# Nanobody substitutions against a bacterial DUF2442 protein

The nanobody covers a mixed surface on its target, a bacterial DUF2442 domain-containing protein. Acidic loop residues lie beside an exposed strand tyrosine, and neighbouring helices offer hydrophobic side chains, amides and lysines. All structures and binding effects here come from evaluating computer models, and none is measured.

Target sequence: MLPRVSHILANDDYTIKITFSNNEKKVYDCTKILKIEIFNELQDINYFKQARVKDGTIVWPHEQDICPDTLYLDAKEI

Starting nanobody: QVQLQESGGGLVQAGGSLRLSCAVSGSTLSISVMGWYRQAPGKQREFVASILSNGITFYRDSVKGRFTISRDNAKNTVYLQMNSLKPEDTAVYYCNANLRGEDEYAESPAYWGQGTQVTVSS

This is the structural model for those sequences.
């Protein structure tokens, strides 16, 4: 089973620093997904920064989420 | 002290154009995202456009193709060129700047201008 999200910091450049359950730290770049219709609201940086951890992944207030395996596989090591 | 100063608002006929400017002063931190928001009477403030320091832009769907955001990093100034204006674009327009945080673990400070009125008559 791939590691799950345990802690995040949403940065001011549409990136998210993620600490995973195995203590790895990676950065996920959201700029490429912001053009996808279900993520359009994230283009507002002040809304984007309201990201939180829920159920081992990242969730926004209007229930947008990202597959936790996608976060682990696609995020870049620090 | 960080200050944002908007200018360029006013009254314009439908179909017309305006160019908004916002200068950021007093910052010792680099500015990562600059943007424009608007608020019509009785409505929530809404996102209009943003631009990253690397030039990537995002637009609210209803303004795409009519509005263009740009920035001059040497002047710490963001612009919003508004073409083909419609009465529904009438609002107070606010400049927003998100400064790069001191380290990768700190939330970035965000700053807002006082707003500039845009009124589009039919």
């Amino acid at each position: 089973m791939l590691p799950r999200v345990s802690h995040i910091l949403a940065n001011d450049d549409y990136t998210i620093k993620i600490t995973f359950s195995n203590n790895e730290k990676k950065v996920y770049d959201c700029t490429k997904i912001l053009k996808i219709e279900i993520f359009n609201e994230l283009q507002d940086i002040n809304y984007f920064k309201q990201a939180r951890v829920k159920d081992g992944t990242i969730v926004w207030p209007h229930e947008q989420d990202i597959c936790p395996d996608t976060l682990y596989l696609d995020a870049k090591e620090i | 002290q960080v200050q944002l100063q908007e200018s360029g608002g006013g009254l314009v006929q439908a179909g017309g154009s305006l160019r908004l400017s916002c200068a950021v002063s007093g910052s010792t931190l680099s500015i990562s995202v600059m943007g424009w928001y608007r608020q019509a009477p009785g409505k929530q403030r809404e996102f209009v456009a943003s631009i990253l320091s690397n030039g990537i832009t995002f637009y609210r769907d209803s303004v795409k193709g009519r509005f263009t955001i740009s920035r001059d990093n040497a002047k710490n100034t963001v612009y919003l060129q508004m073409n083909s204006l419609k009465p529904e674009d009438t609002a107070v327009y606010y400049c927003n700047a998100n400064l790069r945080g001191e380290d990768e673990y700190a939330e970035s400070p965000a700053y807002w201008g006082q707003g500039t009125q845009v009124t589009v008559s039919s």

Numbering is sequential along each chain, with no antibody scheme. Each candidate changes the nanobody and is compared with the working design, the best one so far.

## 1. What happens with tyrosine 59 to phenylalanine and glutamate 104 to leucine?

The pair is predicted to be severely damaging. Glu104 in CDR3 forms a salt bridge with the target's Lys17, which leucine cannot do, while Tyr59 in CDR2 only grazes the target's Gln43. The candidate yields no reliable model of the complex, so its contacts are unknown and neither substitution can be singled out.

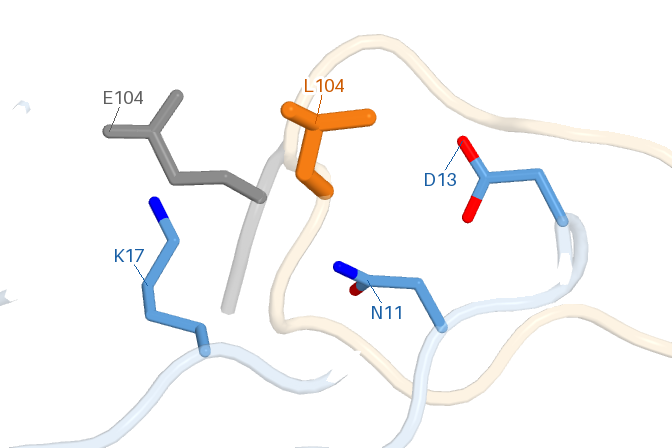
Glutamate 104 to leucine is overlaid on the earlier pose near the target's Asn11, Asp13 and Lys17, with the old side chain gray, the new one orange and target residues blue. Only one of the repeated predictions is pictured each time, with dashes for its possible hydrogen bonds; some don't hold up in repeat predictions, and the text doesn't count them.

## 2. What does serine 108 to asparagine do?

Predicted affinity is essentially unchanged, and the starting design stays. Like serine, asparagine at this CDR3 position hydrogen-bonds to the target's Asp12 and, through its backbone, to Lys49. It packs less against Asp12, while the nanobody's Arg100 gains a salt bridge to the target's Asp13, so the differences may cancel.

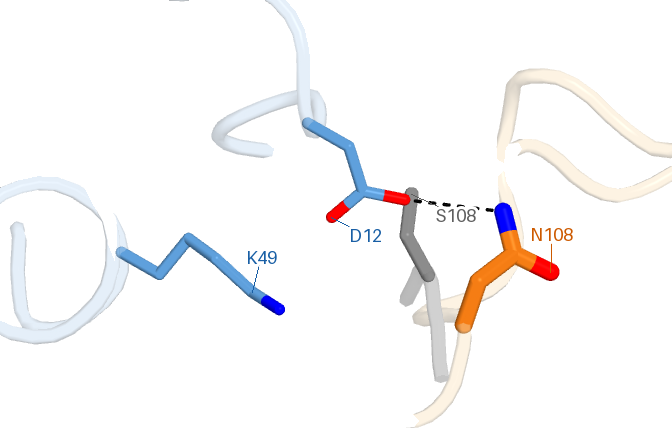
Serine 108 to asparagine is shown with the target's Asp12 and Lys49.

## 3. How do asparagine 98 to histidine and leucine 99 to serine fare?

This candidate comes out ahead in the prediction and becomes the working design. In CDR3, Asn98 rests against the target's Ile45 and hydrogen-bonds to Lys49. Histidine lies against both and bonds to the target's Asn46 instead, as suits a flat ring with polar nitrogens. Position 99 remains marginal to the target's Asp12, and the nanobody's Ser108 loses its bond to that residue. Histidine seems the likelier contributor, though the pair is not separated.

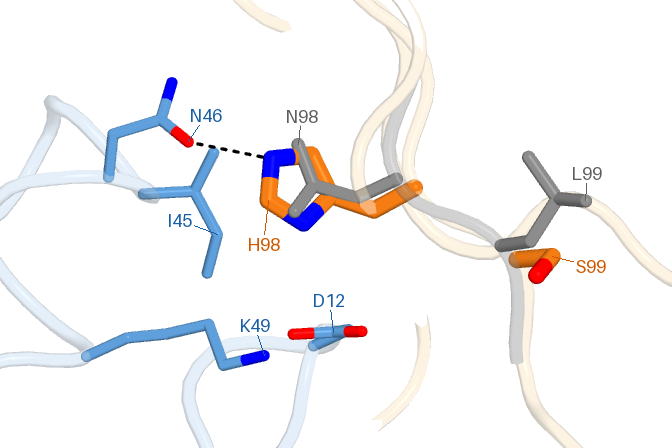
Asparagine 98 to histidine and leucine 99 to serine appear with the target's Asp12, Ile45, Asn46 and Lys49.

## 4. What follows from phenylalanine 58 to serine and tyrosine 59 to histidine?

Predicted affinity decreases, so both are dropped. Phe58 in CDR2 spans the target's Tyr14, Leu34 and Gln43, whereas serine reaches only Gln43. His59 adds a backbone hydrogen bond to that glutamine, which probably cannot replace an aromatic ring covering a hydrophobic patch.

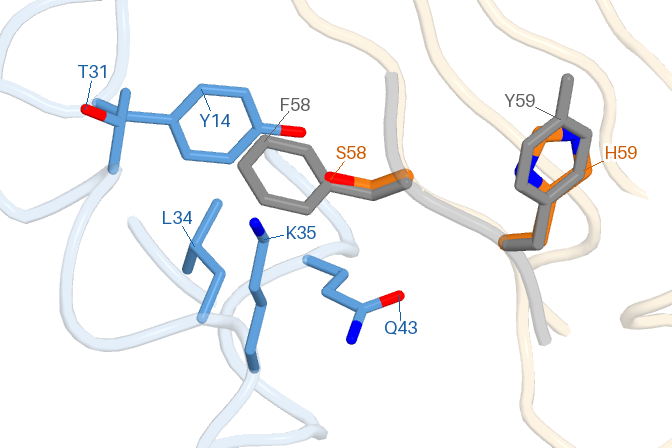
Phenylalanine 58 to serine and tyrosine 59 to histidine are drawn with the target's Tyr14, Thr31, Leu34, Lys35 and Gln43.

## 5. What about leucine 52 to phenylalanine with glutamate 107 to aspartate?

The candidate falls far behind in the prediction. Phe52 in CDR2 meets the target's Tyr14, as leucine does. In CDR3, the previously unengaged position 107 now touches the target's Leu9 and forms a salt bridge with Lys49. The nanobody's Tyr105 reaches the target's Val27, and its Glu104 loses the bridge to Lys17. These contacts do not explain so large a drop, although the bulkier ring may fit poorly.

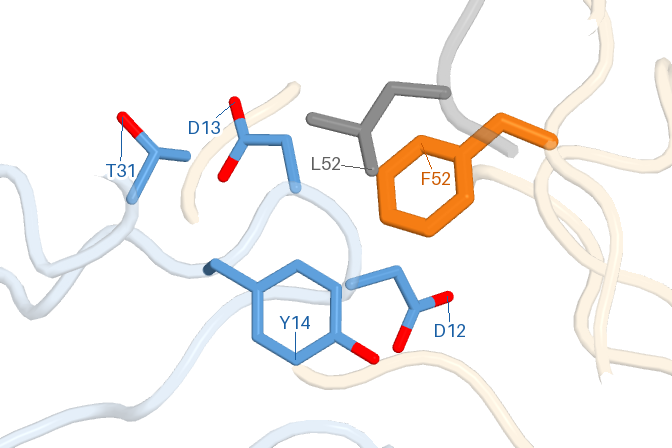
Leucine 52 to phenylalanine is shown among the target's Asp12, Asp13, Tyr14 and Thr31.

## 6. How does the model treat serine 32 to asparagine and serine 50 to glycine?

Both together are predicted to be tolerated, without a gain, and neither is kept. Ser32 in CDR1 sits against the target's Asp12, while asparagine only brushes Asp12 and Asp13. Glycine removes the faint CDR2 contacts of Ser50 with the target's Tyr14 and Gln43. Neither serine appears essential in this working design.

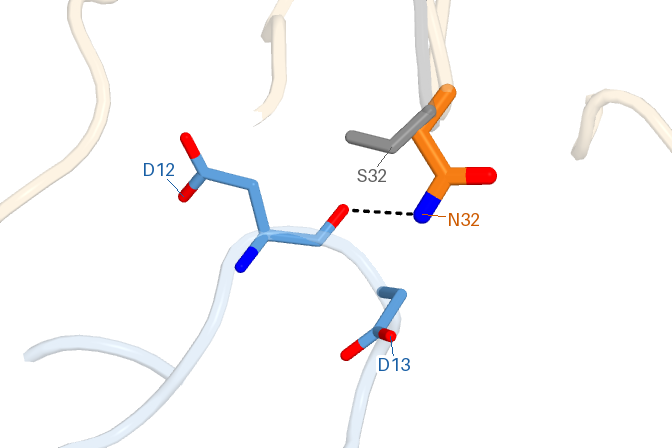
Serine 32 to asparagine appears beside the target's Asp12 and Asp13.

## 7. Where do serine 32 to histidine and tyrosine 59 to serine lead?

Predicted affinity stays about level, so the working design stands. Position 32 trades contact with the target's Asp12 for contact with Asp13. Ser59 skims the target's Gln43 just as tyrosine does, suggesting that the ring at 59 contributes little to the interface.

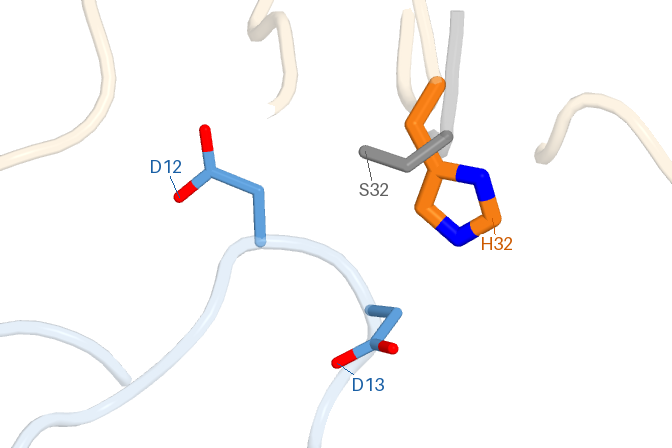
Serine 32 to histidine is drawn with the target's Asp12 and Asp13.

## 8. What is the effect of valine 33 to arginine and histidine 98 to leucine?

Predicted affinity is far lower. Val33 in CDR1 and His98 both lean on the target's Ile45, and the histidine also bonds to Asn46. No dependable pose emerges for the candidate. A long, charged arginine may not fit the valine's hydrophobic site, and leucine has no side-chain hydrogen bond to offer, so either could be responsible.

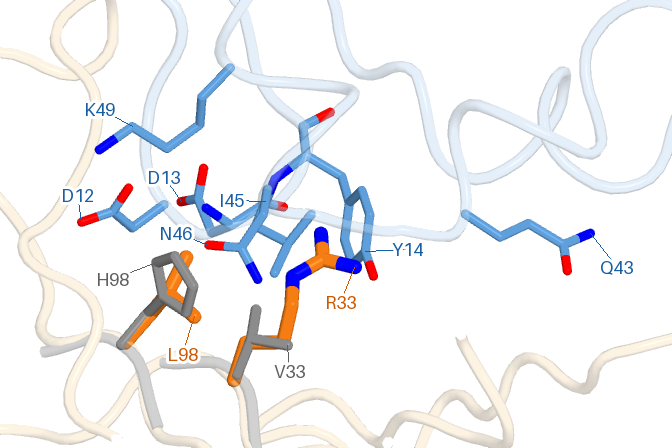
Valine 33 to arginine and histidine 98 to leucine are overlaid on the earlier pose near the target's Asp12, Tyr14, Ile45 and Asn46.

## 9. What does alanine 110 to threonine change?

It is predicted to be roughly neutral and is not retained. Ala110 in CDR3 lies at the fringe of the target's Asn46. Threonine also approaches the target's Asp12 and Lys49, but all these contacts are faint, consistent with a peripheral position.

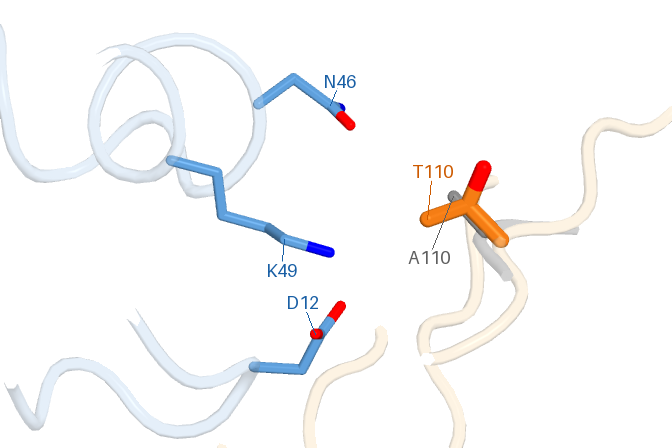
Alanine 110 to threonine is shown with the target's Asp12, Asn46 and Lys49.

## 10. How does serine 108 to asparagine fare alongside His98 and Ser99?

Here it is predicted to be advantageous, and it joins the working design. Ser108 now has only glancing contact with the target's Asp12 and Lys49, and the longer asparagine settles against Asp12. The nanobody's Glu104 loses its salt bridge to the target's Lys17, evidently an affordable loss.

The same substitution is neutral in candidate 2, where serine already engages Asp12. Its value thus seems to depend on the surrounding loop. In the updated model, the nanobody's His98 also hydrogen-bonds to that aspartate.

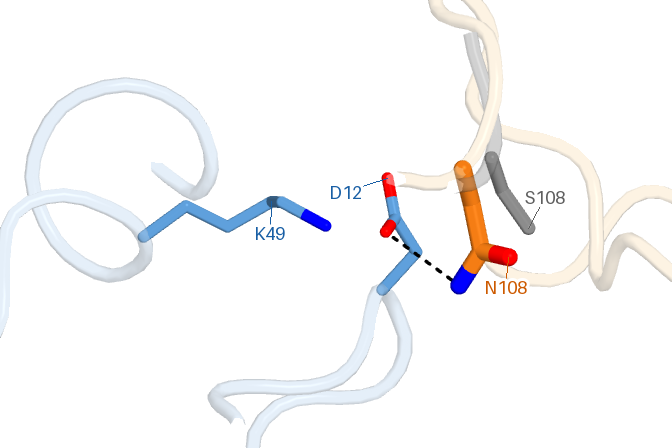
Serine 108 to asparagine appears next to the target's Asp12 and Lys49.

## 11. What happens with serine 32 to arginine?

Predicted affinity decreases sharply. Serine now hydrogen-bonds to the backbone of the target's Asp12, and arginine exchanges this for packing and a salt bridge with Asp13. The nanobody's Asp61 also gains a bond to the target's Asn40. Since asparagine and histidine are tolerated at 32 in earlier pairs, arginine's length or charge may be the difficulty, despite the acidic neighbours.

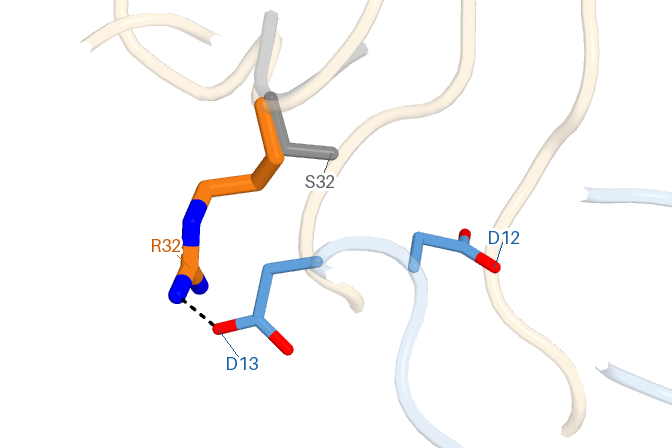
Serine 32 to arginine is drawn beside the target's Asp12 and Asp13.

## 12. What comes of histidine 98 to tyrosine and asparagine 108 to threonine?

The candidate scores far below the working design in the prediction, and its binding mode is unresolved. His98 bonds to the target's Asp12 and Asn46 and touches Ile45, while Asn108 also contacts Asp12. Tyrosine's hydroxyl may sit too far out to reproduce those bonds, and threonine has less reach than asparagine, but their effects cannot be separated.

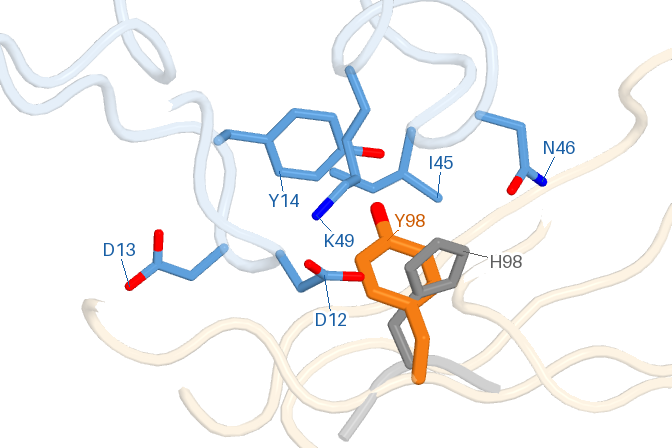
Histidine 98 to tyrosine is overlaid on the earlier pose among the target's Asp12, Tyr14, Ile45, Asn46 and Lys49.

## 13. What does histidine 98 to valine do alone?

It is predicted to be highly damaging. Valine still touches the target's Asp12 but loses the hydrogen bonds and the Ile45 contact. Elsewhere, the nanobody's Val33, Tyr37 and Phe58 lose their respective links to the target's Tyr14, Asn46 and Thr31. This single substitution suggests that histidine helps position the wider interface.

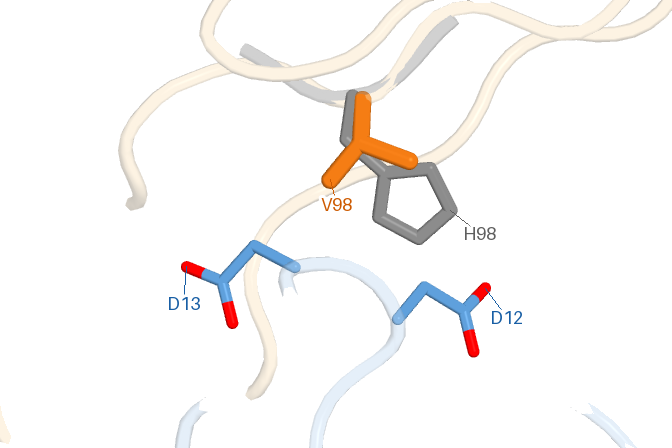
Histidine 98 to valine is shown near the target's Asp12 and Asp13, with the old nanobody overlaid on the new pose.

## 14. How do leucine 52 to threonine and threonine 57 to serine compare?

Predicted affinity increases, and both CDR2 substitutions enter the working design. Thr52 keeps contact with the target's Tyr14, while Ser57 gives up a faint one with Lys35. The nanobody's Val33 newly reaches the target's Asp13. A smaller residue at 52 may allow closer seating, though neither substitution is tested alone.

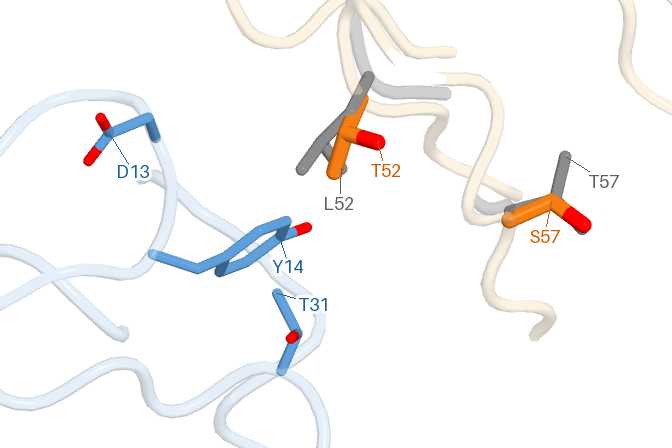
Leucine 52 to threonine and threonine 57 to serine appear with the target's Asp13, Tyr14 and Thr31.

## 15. What results from valine 33 to serine and isoleucine 56 to threonine?

The prediction puts this candidate far behind. Val33 nestles among the target's Asp13, Tyr14 and Ile45, whereas serine only bonds to the Asp12 backbone, and the nanobody's Ser32 loses its own bond there. In CDR2, Thr56 does not hold isoleucine's contact with the target's Thr31. Lost nonpolar packing at either site plausibly explains the decline.

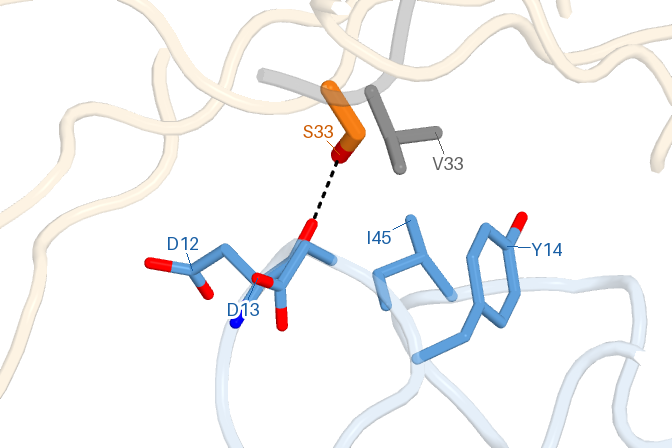
Valine 33 to serine is drawn with the target's Asp12, Asp13, Tyr14 and Ile45.

## 16. What about threonine 52 to aspartate with isoleucine 56 to valine?

Predicted affinity is much lower, and no trustworthy pose is found. Thr52 and Ile56 normally meet the target's Tyr14 and Thr31, respectively. Valine is a modest trim, whereas aspartate would put negative charge beside an aromatic ring and near an acidic loop. That makes aspartate the likelier cause, though this is unproven.

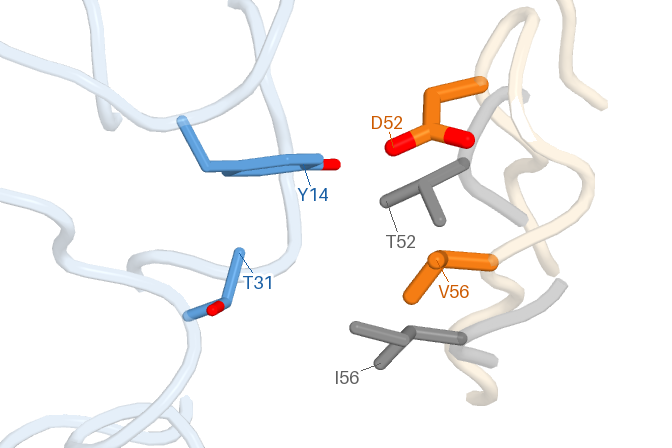
Threonine 52 to aspartate and isoleucine 56 to valine are overlaid on the earlier pose near the target's Tyr14 and Thr31.

## 17. How do histidine 98 to phenylalanine and serine 99 to threonine fare?

The pair scores below the working design in predicted affinity and is discarded. Phenylalanine keeps contact with the target's Asp12 and Ile45 and adds Lys49, but cannot hydrogen-bond to Asp12 or Asn46. Position 99 stays peripheral. A ring apparently preserves much of the packing at 98 without replacing histidine's polar role.

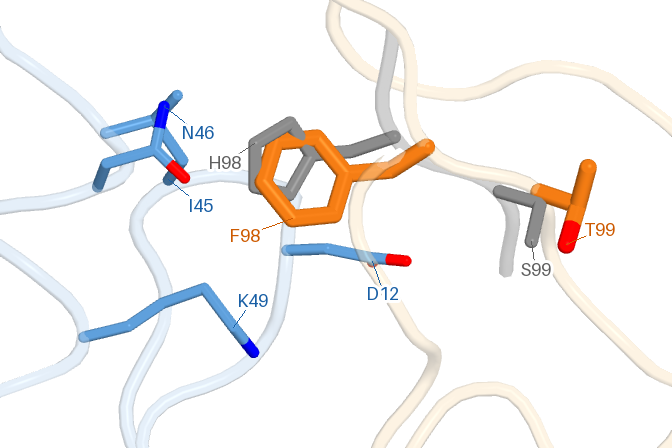
Histidine 98 to phenylalanine and serine 99 to threonine are shown with the target's Asp12, Ile45, Asn46 and Lys49.

## Which design stands at the end?

Candidate 14 is the best overall, with a confidently modelled interface and far higher predicted affinity than the start. It carries leucine 52 to threonine, threonine 57 to serine, asparagine 98 to histidine, leucine 99 to serine and serine 108 to asparagine.

Final nanobody: QVQLQESGGGLVQAGGSLRLSCAVSGSTLSISVMGWYRQAPGKQREFVASITSNGISFYRDSVKGRFTISRDNAKNTVYLQMNSLKPEDTAVYYCNAHSRGEDEYAENPAYWGQGTQVTVSS

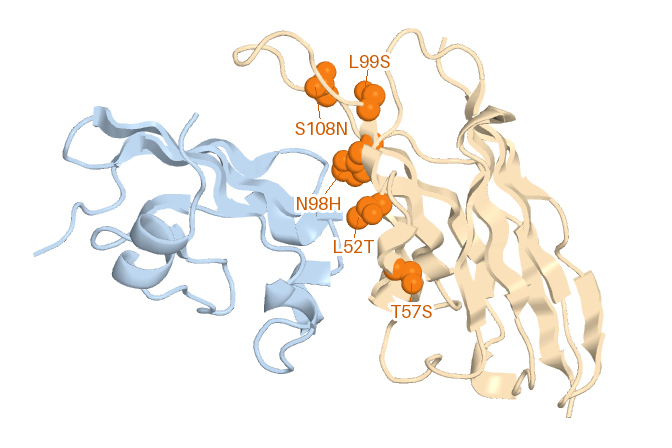
The final complex shows the target in pale blue and the nanobody in pale orange, with side chains that differ from the start as orange spheres.

## What does this target want from a binder?

The predictions favor histidine at nanobody position 98, packing against the target's Ile45 while bonding to Asp12 and Asn46. Asparagine at 108 helps in that setting, although it is not among the final model's main contacts.

Around the target's Tyr14, they favor a compact hydrophobic residue at 33, a small uncharged one at 52 and an aromatic ring at 58, with isoleucine at 56 covering the target's Thr31. The nanobody's Tyr37, Phe47 and Asn96 engage the target from Gln43 to Asn46, but are never varied. Positions 59 and 110 appear permissive, and 32 accepts serine, asparagine or histidine.

The models argue against arginine at 32 and nonpolar replacements at 98. On the weaker evidence of paired substitutions, they also disfavor tyrosine at 98, arginine or serine at 33, phenylalanine or aspartate at 52, and serine at 58. A new salt bridge alone is a poor guide to predicted affinity on this surface, where close fit and well-placed hydrogen bonds appear to matter more.